Biochemist: The target is a DUF4274 domain-containing protein from Planctomycetia: MQTPVQKHEWVAQYNWDDGLDPIWPIVDDEETEFATALMIYWRLDGPWFEAGATAEVKRLHDTVSERLTSGFYSSRNLQYHPIEDNQLSKTQVYKLRKSGLPSELVQPRYFDPDQQKQ

The starting nanobody, numbered sequentially along its chain, is: EVQLVESGGGLVQAGGSLRLFCAASGFALRLRSIAWLRQAPGKRREWVALIDSNGKTNYADSVKDRFTISRDNAKNTVSLQMNSLKPEDTAIYFCARVLVGEVLLWGQGTQVTVSS

Backbone model:
Amino acid sequence: MQTPVQKHEWVAQYNWDDGLDPIWPIVDDEETEFATALMIYWRLDGPWFEAGATAEVKRLHDTVSERLTSGFYSSRNLQYHPIEDNQLSKTQVYKLRKSGLPSELVQPRYFDPDQQKQ
Amino acid sequence: EVQLVESGGGLVQAGGSLRLFCAASGFALRLRSIAWLRQAPGKRREWVALIDSNGKTNYADSVKDRFTISRDNAKNTVSLQMNSLKPEDTAIYFCARVLVGEVLLWGQGTQVTVSS
Repeated sequence: MQTPVQKHEWVAQYNWDDGLDPIWPIVDDEETEFATALMIYWRLDGPWFEAGATAEVKRLHDTVSERLTSGFYSSRNLQYHPIEDNQLSKTQVYKLRKSGLPSELVQPRYFDPDQQKQ
Repeated sequence: EVQLVESGGGLVQAGGSLRLFCAASGFALRLRSIAWLRQAPGKRREWVALIDSNGKTNYADSVKDRFTISRDNAKNTVSLQMNSLKPEDTAIYFCARVLVGEVLLWGQGTQVTVSS
């Protein structure tokens, strides 16, 4: 019975040394916010270190990545901004974009017409 | 092009201190667990210290109260302050990116030699 905000904050504070078992239900739930799944992707090192991960870590990383890009997570009520959260430099962002990484994984769009009046 | 590079190793007398640095390039250290490990001649590589994404630290019993791991996100570095050094601390020290208890990326290592 976690709210989307409670689920997101739980992931934000999760100790990854506790294993991946509690993360799978979140990744497998199509009602999970896109922002929360994106945060999981980045905490699993996102575009980095794919070749070095154990089979278990790689499977979860690849699953969440595929679901983020395929539209599995349609809820967009929360926002997560990997550039700010990971403190990425302009050079790092440029290299990620040059590498062909889908823009939704680095700079996702969170459109709300009512927020445009700022 | 991701790398971890250690520095600060050297020769020091027993009872002395050294500070090791681990610099990351090609990725950000913020929010990532980083460990120091060491390998003495003829021995297995062993855990020394770990700092998680929230800054919580863990230490091997043999170095507790003598070593301190810390992170500087602005400089993209992790350091290991080593005090009250003993000859048994002589080893190659490695910085490592850790995820779910497994090492994803190793540094090349820096030699620490403690003479009596």

Structural biologist: All structures and outcomes here are computed, with nothing measured at the bench.

Biochemist: What do R30I in CDR1 and R97N and L99T in CDR3 do?

Structural biologist: They bring a large predicted loss. In the parent sequence, Arg30 hydrogen-bonds to the target's Asp85 backbone, Arg97 pairs with its Asp45, and Leu99 rests against its Leu44 and Val57. The variant cannot be placed reliably, so the cause is unclear.

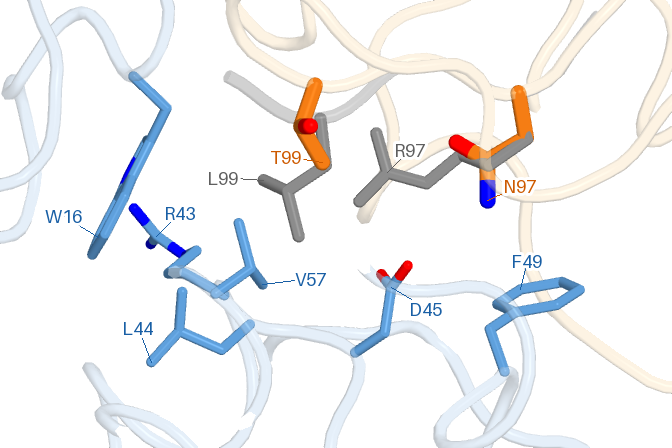
L99T and R97N laid onto the earlier pose near Leu44, Asp45 and Val57, with old side chains gray, new ones orange and target residues blue. Here and below, any dashes link polar atoms that lie close in one sampled model; the discussion ignores those that don't recur across predictions.

Biochemist: Next come L31F in CDR1 and S53N in CDR2.

Structural biologist: The modelled interaction gets stronger, and both are kept. Phe31 lies against the target's Arg43 and Asp85, as leucine did. Ser53 had no consistent partner, whereas Asn53's longer amide hydrogen-bonds to the target backbone at Tyr14 and Trp16, plausibly helping.

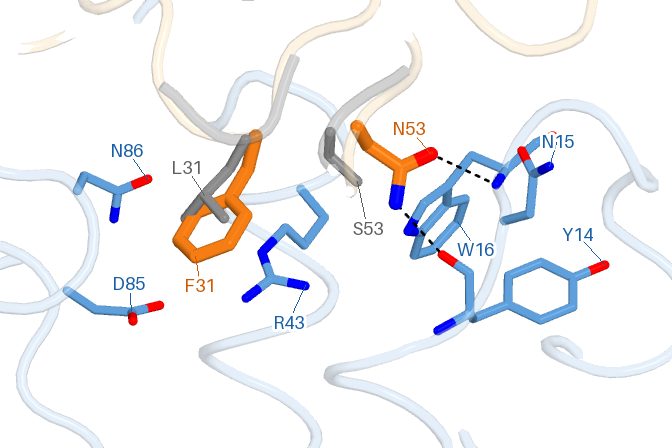
L31F and S53N with the target's Tyr14, Trp16, Arg43 and Asp85.

Biochemist: How about A28L, L50F and L104Y, one in each CDR?

Structural biologist: Predicted binding is weaker. Tyr104 adds a hydrogen bond to the target's Asp45, and Phe50 meets its Asp17. But Leu28 trades the target's Trp48 for Asn86 and Gln87, and binder Arg32 also leaves Trp48, which may outweigh the additions.

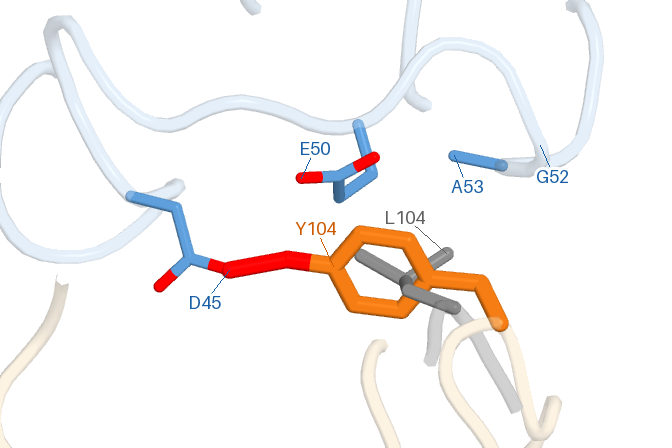
L104Y with the target's Asp45, Glu50, Gly52 and Ala53.

Biochemist: And F31H, L50H and G101R?

Structural biologist: This is a predicted gain, and all three enter the parent sequence. His31 keeps a ring against the target's Arg43 and Asp85 while hydrogen-bonding to both, which phenylalanine's ring cannot do. Arg101 bonds to the backbone of the target's Asp17, which glycine only brushed. His50, like leucine, merely grazes Asp17.

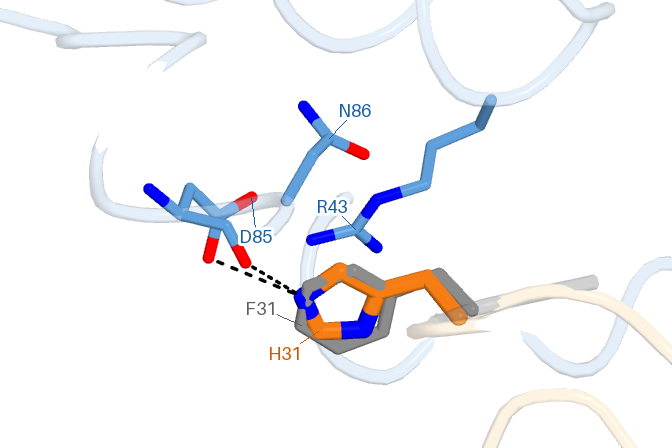
F31H with the target's Arg43, Asp85 and Asn86.

Biochemist: What follows from D52E in CDR2 with R97S?

Structural biologist: The step is predicted to be very harmful. Serine gives up Arg97's salt bridge to the target's Asp45. Glu52 keeps aspartate's hydrogen bond to the target's Asn15, but its longer reach brings negative charge near Asp17. Either could be costly.

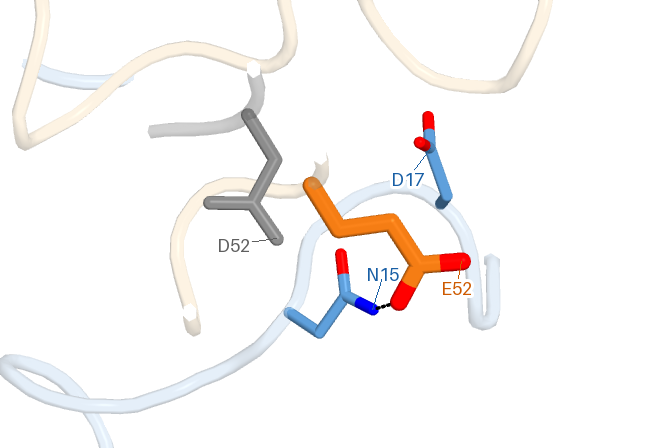
D52E with the target's Asn15 and Asp17.

Biochemist: Suppose H31L and N53S restore those starting residues.

Structural biologist: Predicted binding is much weaker. Leu31 still contacts the target's Arg43 and Asp85 but without hydrogen bonds, and Ser53 loses the backbone bonds to its Tyr14 and Trp16. That suggests these polar contacts matter, at least jointly.

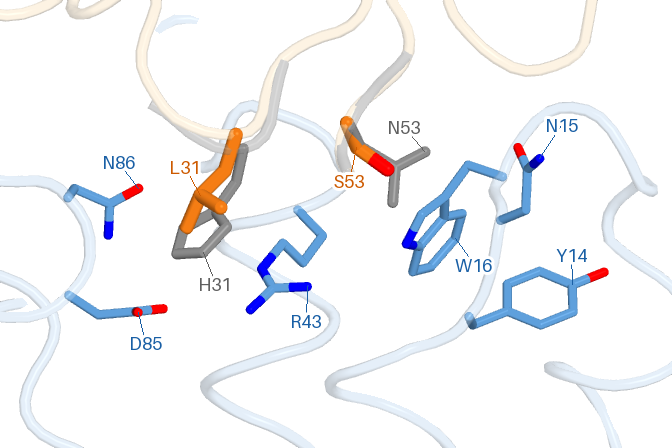
H31L and N53S with the target's Tyr14, Trp16, Arg43 and Asp85.

Biochemist: What about N53L with L104V?

Structural biologist: They give a predicted loss. Val104 retains contact with the target's Ala53. Leucine is about asparagine's size but lacks its amide, and Leu53 only skims the target around Tyr14, so size alone seems insufficient.

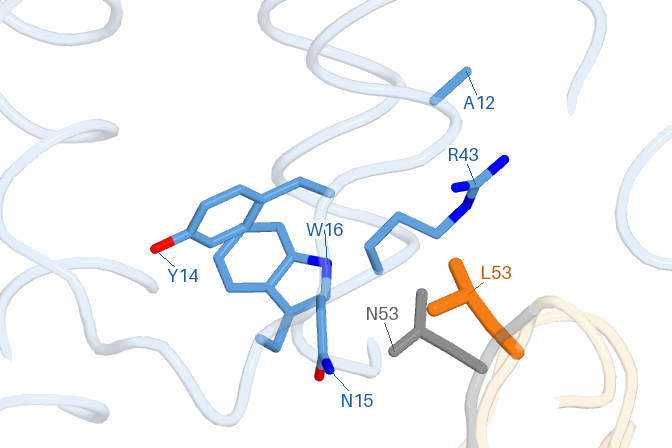
N53L with the target's Ala12, Tyr14, Asn15 and Trp16.

Biochemist: How do R32K and S33D fare in CDR1?

Structural biologist: The modelled interaction gets far weaker. Arg32's broad guanidinium group forms a salt bridge with the target's Asp45, hydrogen-bonds to Asn86 and the Trp42 backbone, and lies against Trp48. Lysine keeps the charge but only touches Asp45. Asp33 also puts like charge beside the target's Asp17, so both may contribute.

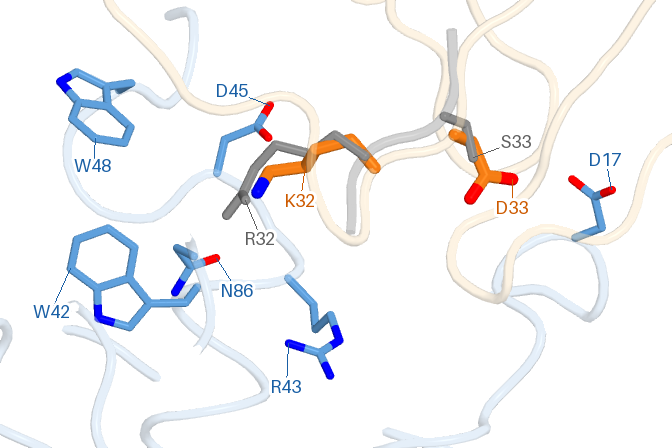
R32K and S33D with the target's Asp17, Trp42, Asp45, Trp48 and Asn86.

Biochemist: Take G26L, R32Y and R101N.

Structural biologist: A large loss is predicted. Tyr32 keeps the bond to the target's Trp42 backbone but cannot form the salt bridge, and Asn101 lets go of the target's Asp17. Leu26 touches the target's Trp48 without glycine's backbone hydrogen bond, while binder Phe27 and Ala28 leave that ring.

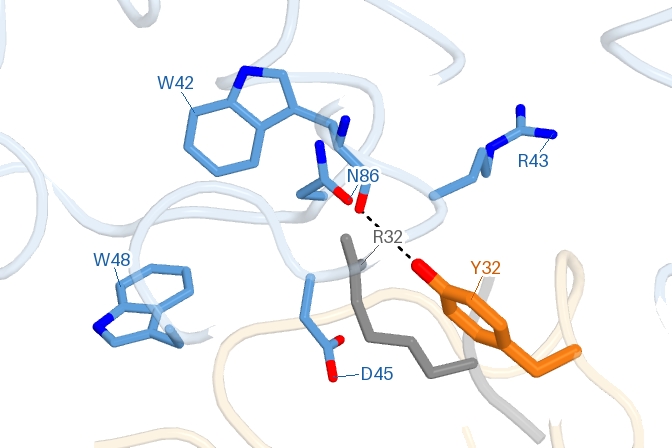
R32Y with the target's Trp42, Arg43, Asp45 and Trp48.

Biochemist: What happens with R97T and L99I?

Structural biologist: Predicted binding drops sharply. Ile99 keeps leucine's contacts with the target's Trp16 and Leu44, but short, neutral Thr97 hardly reaches its Asp45. The binder shifts, and CDR1 loses contacts with the target's Trp48. Perhaps the salt bridge helps hold the pose.

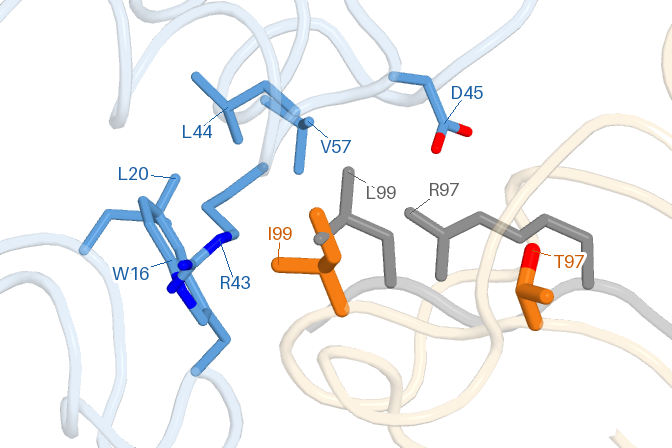
L99I and R97T with the target's Trp16, Leu44 and Asp45.

Biochemist: And F27H with L99T?

Structural biologist: These are predicted to be strongly harmful. His27 exchanges phenylalanine's contact with the target's Trp48 for a hydrogen bond to Asp45. Smaller, more polar Thr99 touches the target's Val57 instead of Trp16 and Leu44. Lost hydrophobic contact is a plausible cost at both sites.

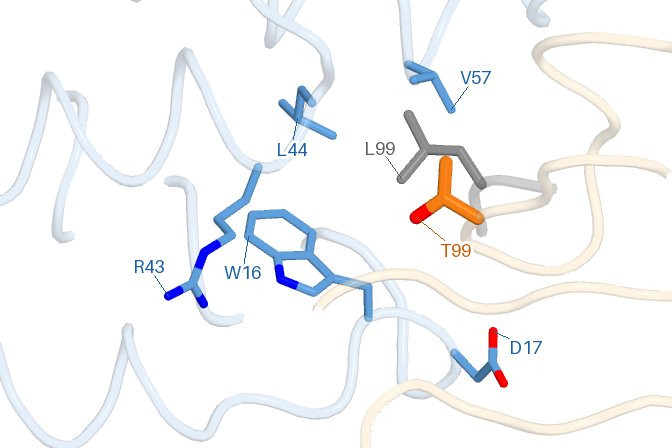
L99T with the target's Trp16, Leu44 and Val57.

Biochemist: Where do H50N, L99W and L104N lead?

Structural biologist: To a much weaker modelled interaction. Trp99 contacts the target's Leu44 and Val57 but not Trp16, Asn104 leaves its Ala53, and Asn50 finds no lasting partner. Binder Arg32 also loses the target's Trp48 and Asn86, so the disturbance appears to spread.

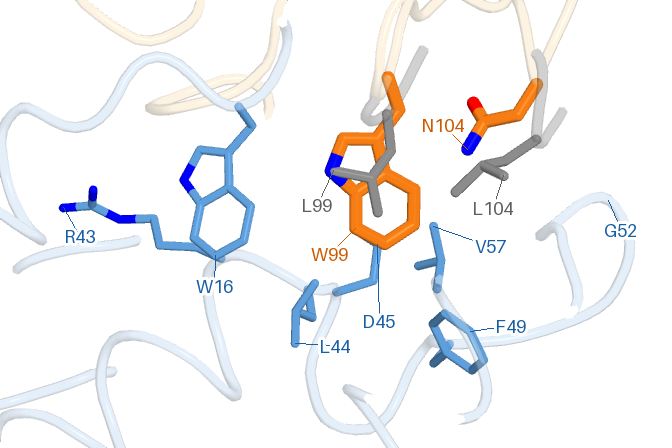
L99W and L104N with the target's Trp16, Leu44, Gly52 and Val57.

Biochemist: Consider H31Y, R32L and V100W.

Structural biologist: The predicted loss is large. Leucine cannot reproduce Arg32's polar bonds, tyrosine is bulkier than His31, and tryptophan might crowd Val100's spot against the target's Gly19, Leu20 and Val57. With no dependable pose, these remain guesses.

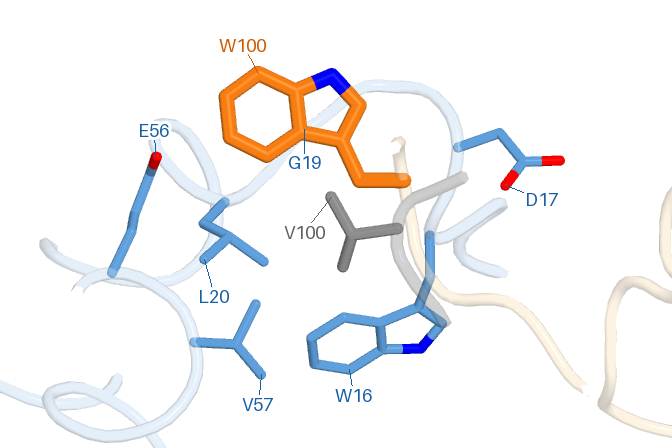
V100W with the target's Gly19, Leu20 and Val57.

Biochemist: What of R30G and R32I?

Structural biologist: Predicted binding is far weaker. Gly30 gives up arginine's contacts with the target's Asp85, Asn86 and Gln87, and Ile32 only grazes its Asp45. Neither has a side chain that can serve these polar groups.

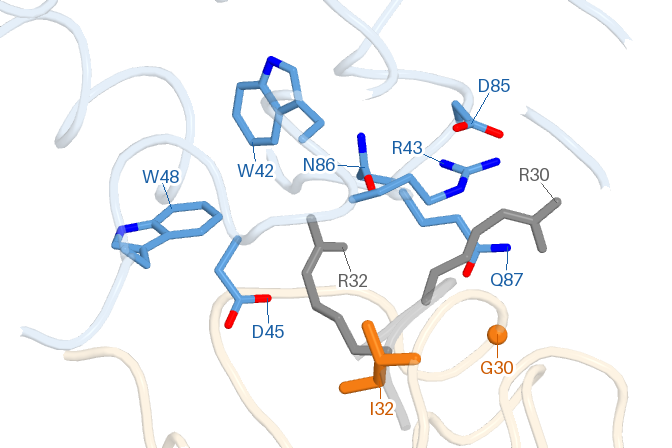
R32I and R30G with the target's Asp45, Asp85, Asn86 and Gln87.

Biochemist: How about H31L, R32H and I34M, all in CDR1?

Structural biologist: The modelled interaction weakens greatly. Leu31 loses histidine's hydrogen bonds, and His32, shorter than arginine and mostly neutral, scarcely meets the target's Asp45. Binder residues 26 to 28 come away from the target's Trp48. Residue 34 has no regular target contact either way.

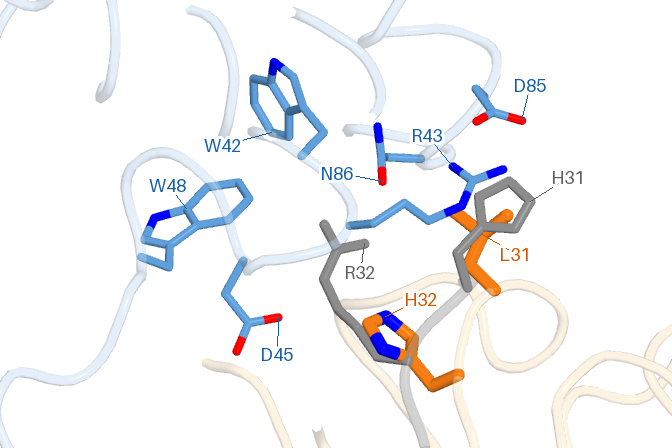
H31L and R32H with the target's Arg43, Asp45, Trp48 and Asp85.

Biochemist: And F27I with R101Y?

Structural biologist: The pair is predicted to be harmless, with no clear gain, so the parent sequence stays. Ile27 still covers the target's Trp48, and Tyr101 still lies against its Asp17, though without arginine's hydrogen bond. Keeping those surfaces in contact may be enough.

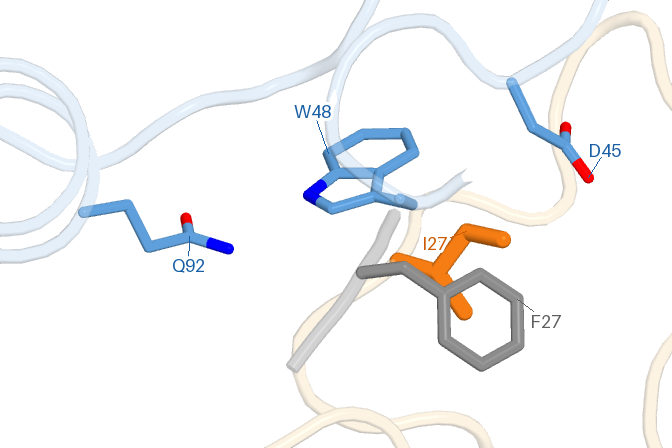
F27I with the target's Asp45, Trp48 and Gln92.

Biochemist: What do H50F and N54Y do in CDR2?

Structural biologist: They are predicted to be harmful. Phe50 contacts the target's Asp17 more fully than histidine, and Tyr54 rests on its Gln13 and Tyr14. But Asn54's bond to the Gln13 backbone goes, as do binder Asp52's to Asn15 and Asn53's to Trp16. Ring contacts apparently fail to compensate.

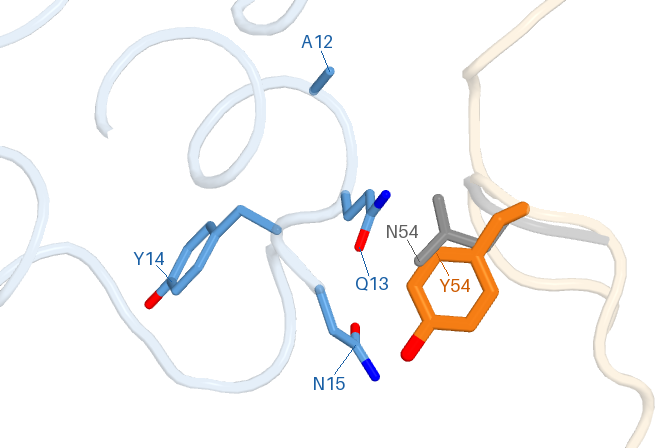
N54Y with the target's Gln13, Tyr14 and Asn15.

Biochemist: Then N53H with L104H?

Structural biologist: That is a large predicted loss. His53 keeps the bond to the target's Tyr14 backbone but loses Trp16. His104 keeps the target's Ala53 and adds Val57, putting a polar ring against nonpolar groups. The contacts don't fully explain so big a drop.

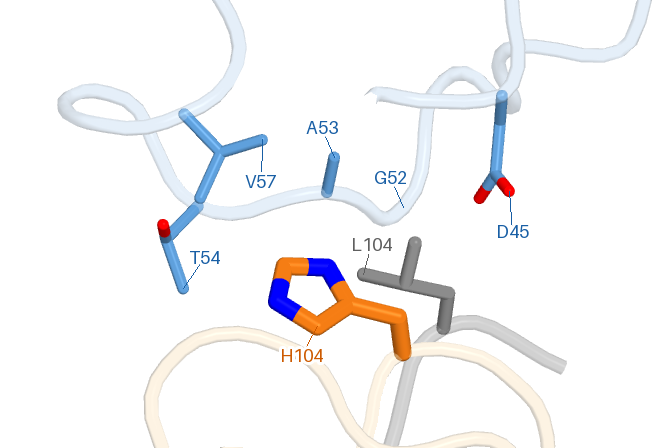
L104H with the target's Ala53, Thr54 and Val57.

Biochemist: What about H31L, R101G and E102D?

Structural biologist: Predicted binding is weaker. Asp102 touches the target's Thr54 as glutamate did. Leu31 gives up the hydrogen bonds to the target's Arg43 and Asp85, and Gly101 only brushes its Asp17, so those two are the likelier causes.

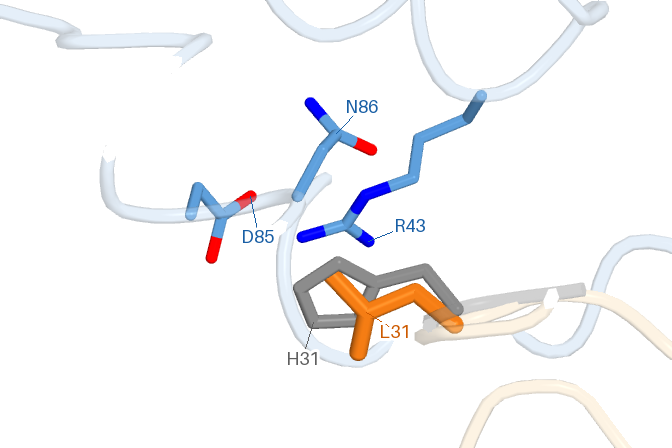
H31L with the target's Arg43, Asp85 and Asn86.

Biochemist: Which design comes out best overall?

Structural biologist: The one from the fourth step, which differs from the start by L31H, L50H, S53N and G101R. Its predicted binding is much stronger than the start's, though the modelled interface is only moderately certain. Its sequence is: EVQLVESGGGLVQAGGSLRLFCAASGFALRHRSIAWLRQAPGKRREWVAHIDNNGKTNYADSVKDRFTISRDNAKNTVSLQMNSLKPEDTAIYFCARVLVREVLLWGQGTQVTVSS

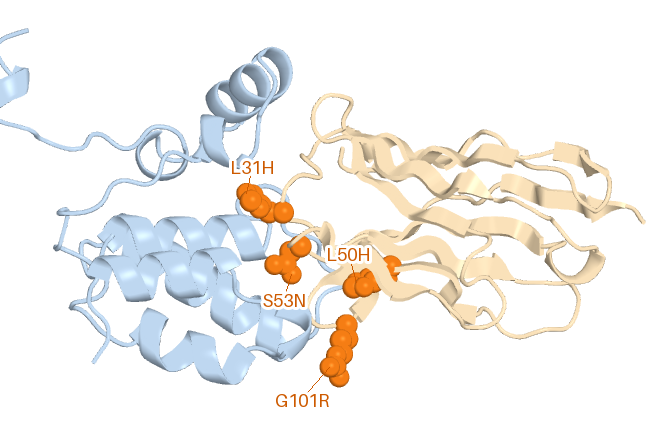
The final complex, with the target pale blue, the binder pale orange and side chains that differ from the start as orange spheres.

Biochemist: So what does this target want from a binder?

Structural biologist: The predictions favor arginines at binder positions 32 and 97, both paired with the target's Asp45. Every step replacing either brings a large predicted loss, though changes always come in groups, so individual roles are inferred. They also favor hydrogen-bonding side chains: Arg30 and His31 at the target's Asp85, and Asp52, Asn53 and Asn54 along its Gln13 to Trp16 stretch.

Nonpolar contact is favored from binder Phe27 and Ala28 to the target's Trp48, and from Leu99, Val100 and Leu104 to the surface that includes its Trp16, Leu20, Leu44, Ala53 and Val57. Isoleucine at 27 and tyrosine at 101 are tolerated together, but otherwise Arg101 is the choice beside the target's Asp17. The predictions argue against adding negative charge near Asp17, putting polar residues at 99 or 104, pulling CDR1 off Trp48, and trading hydrogen bonds for hydrophobic bulk.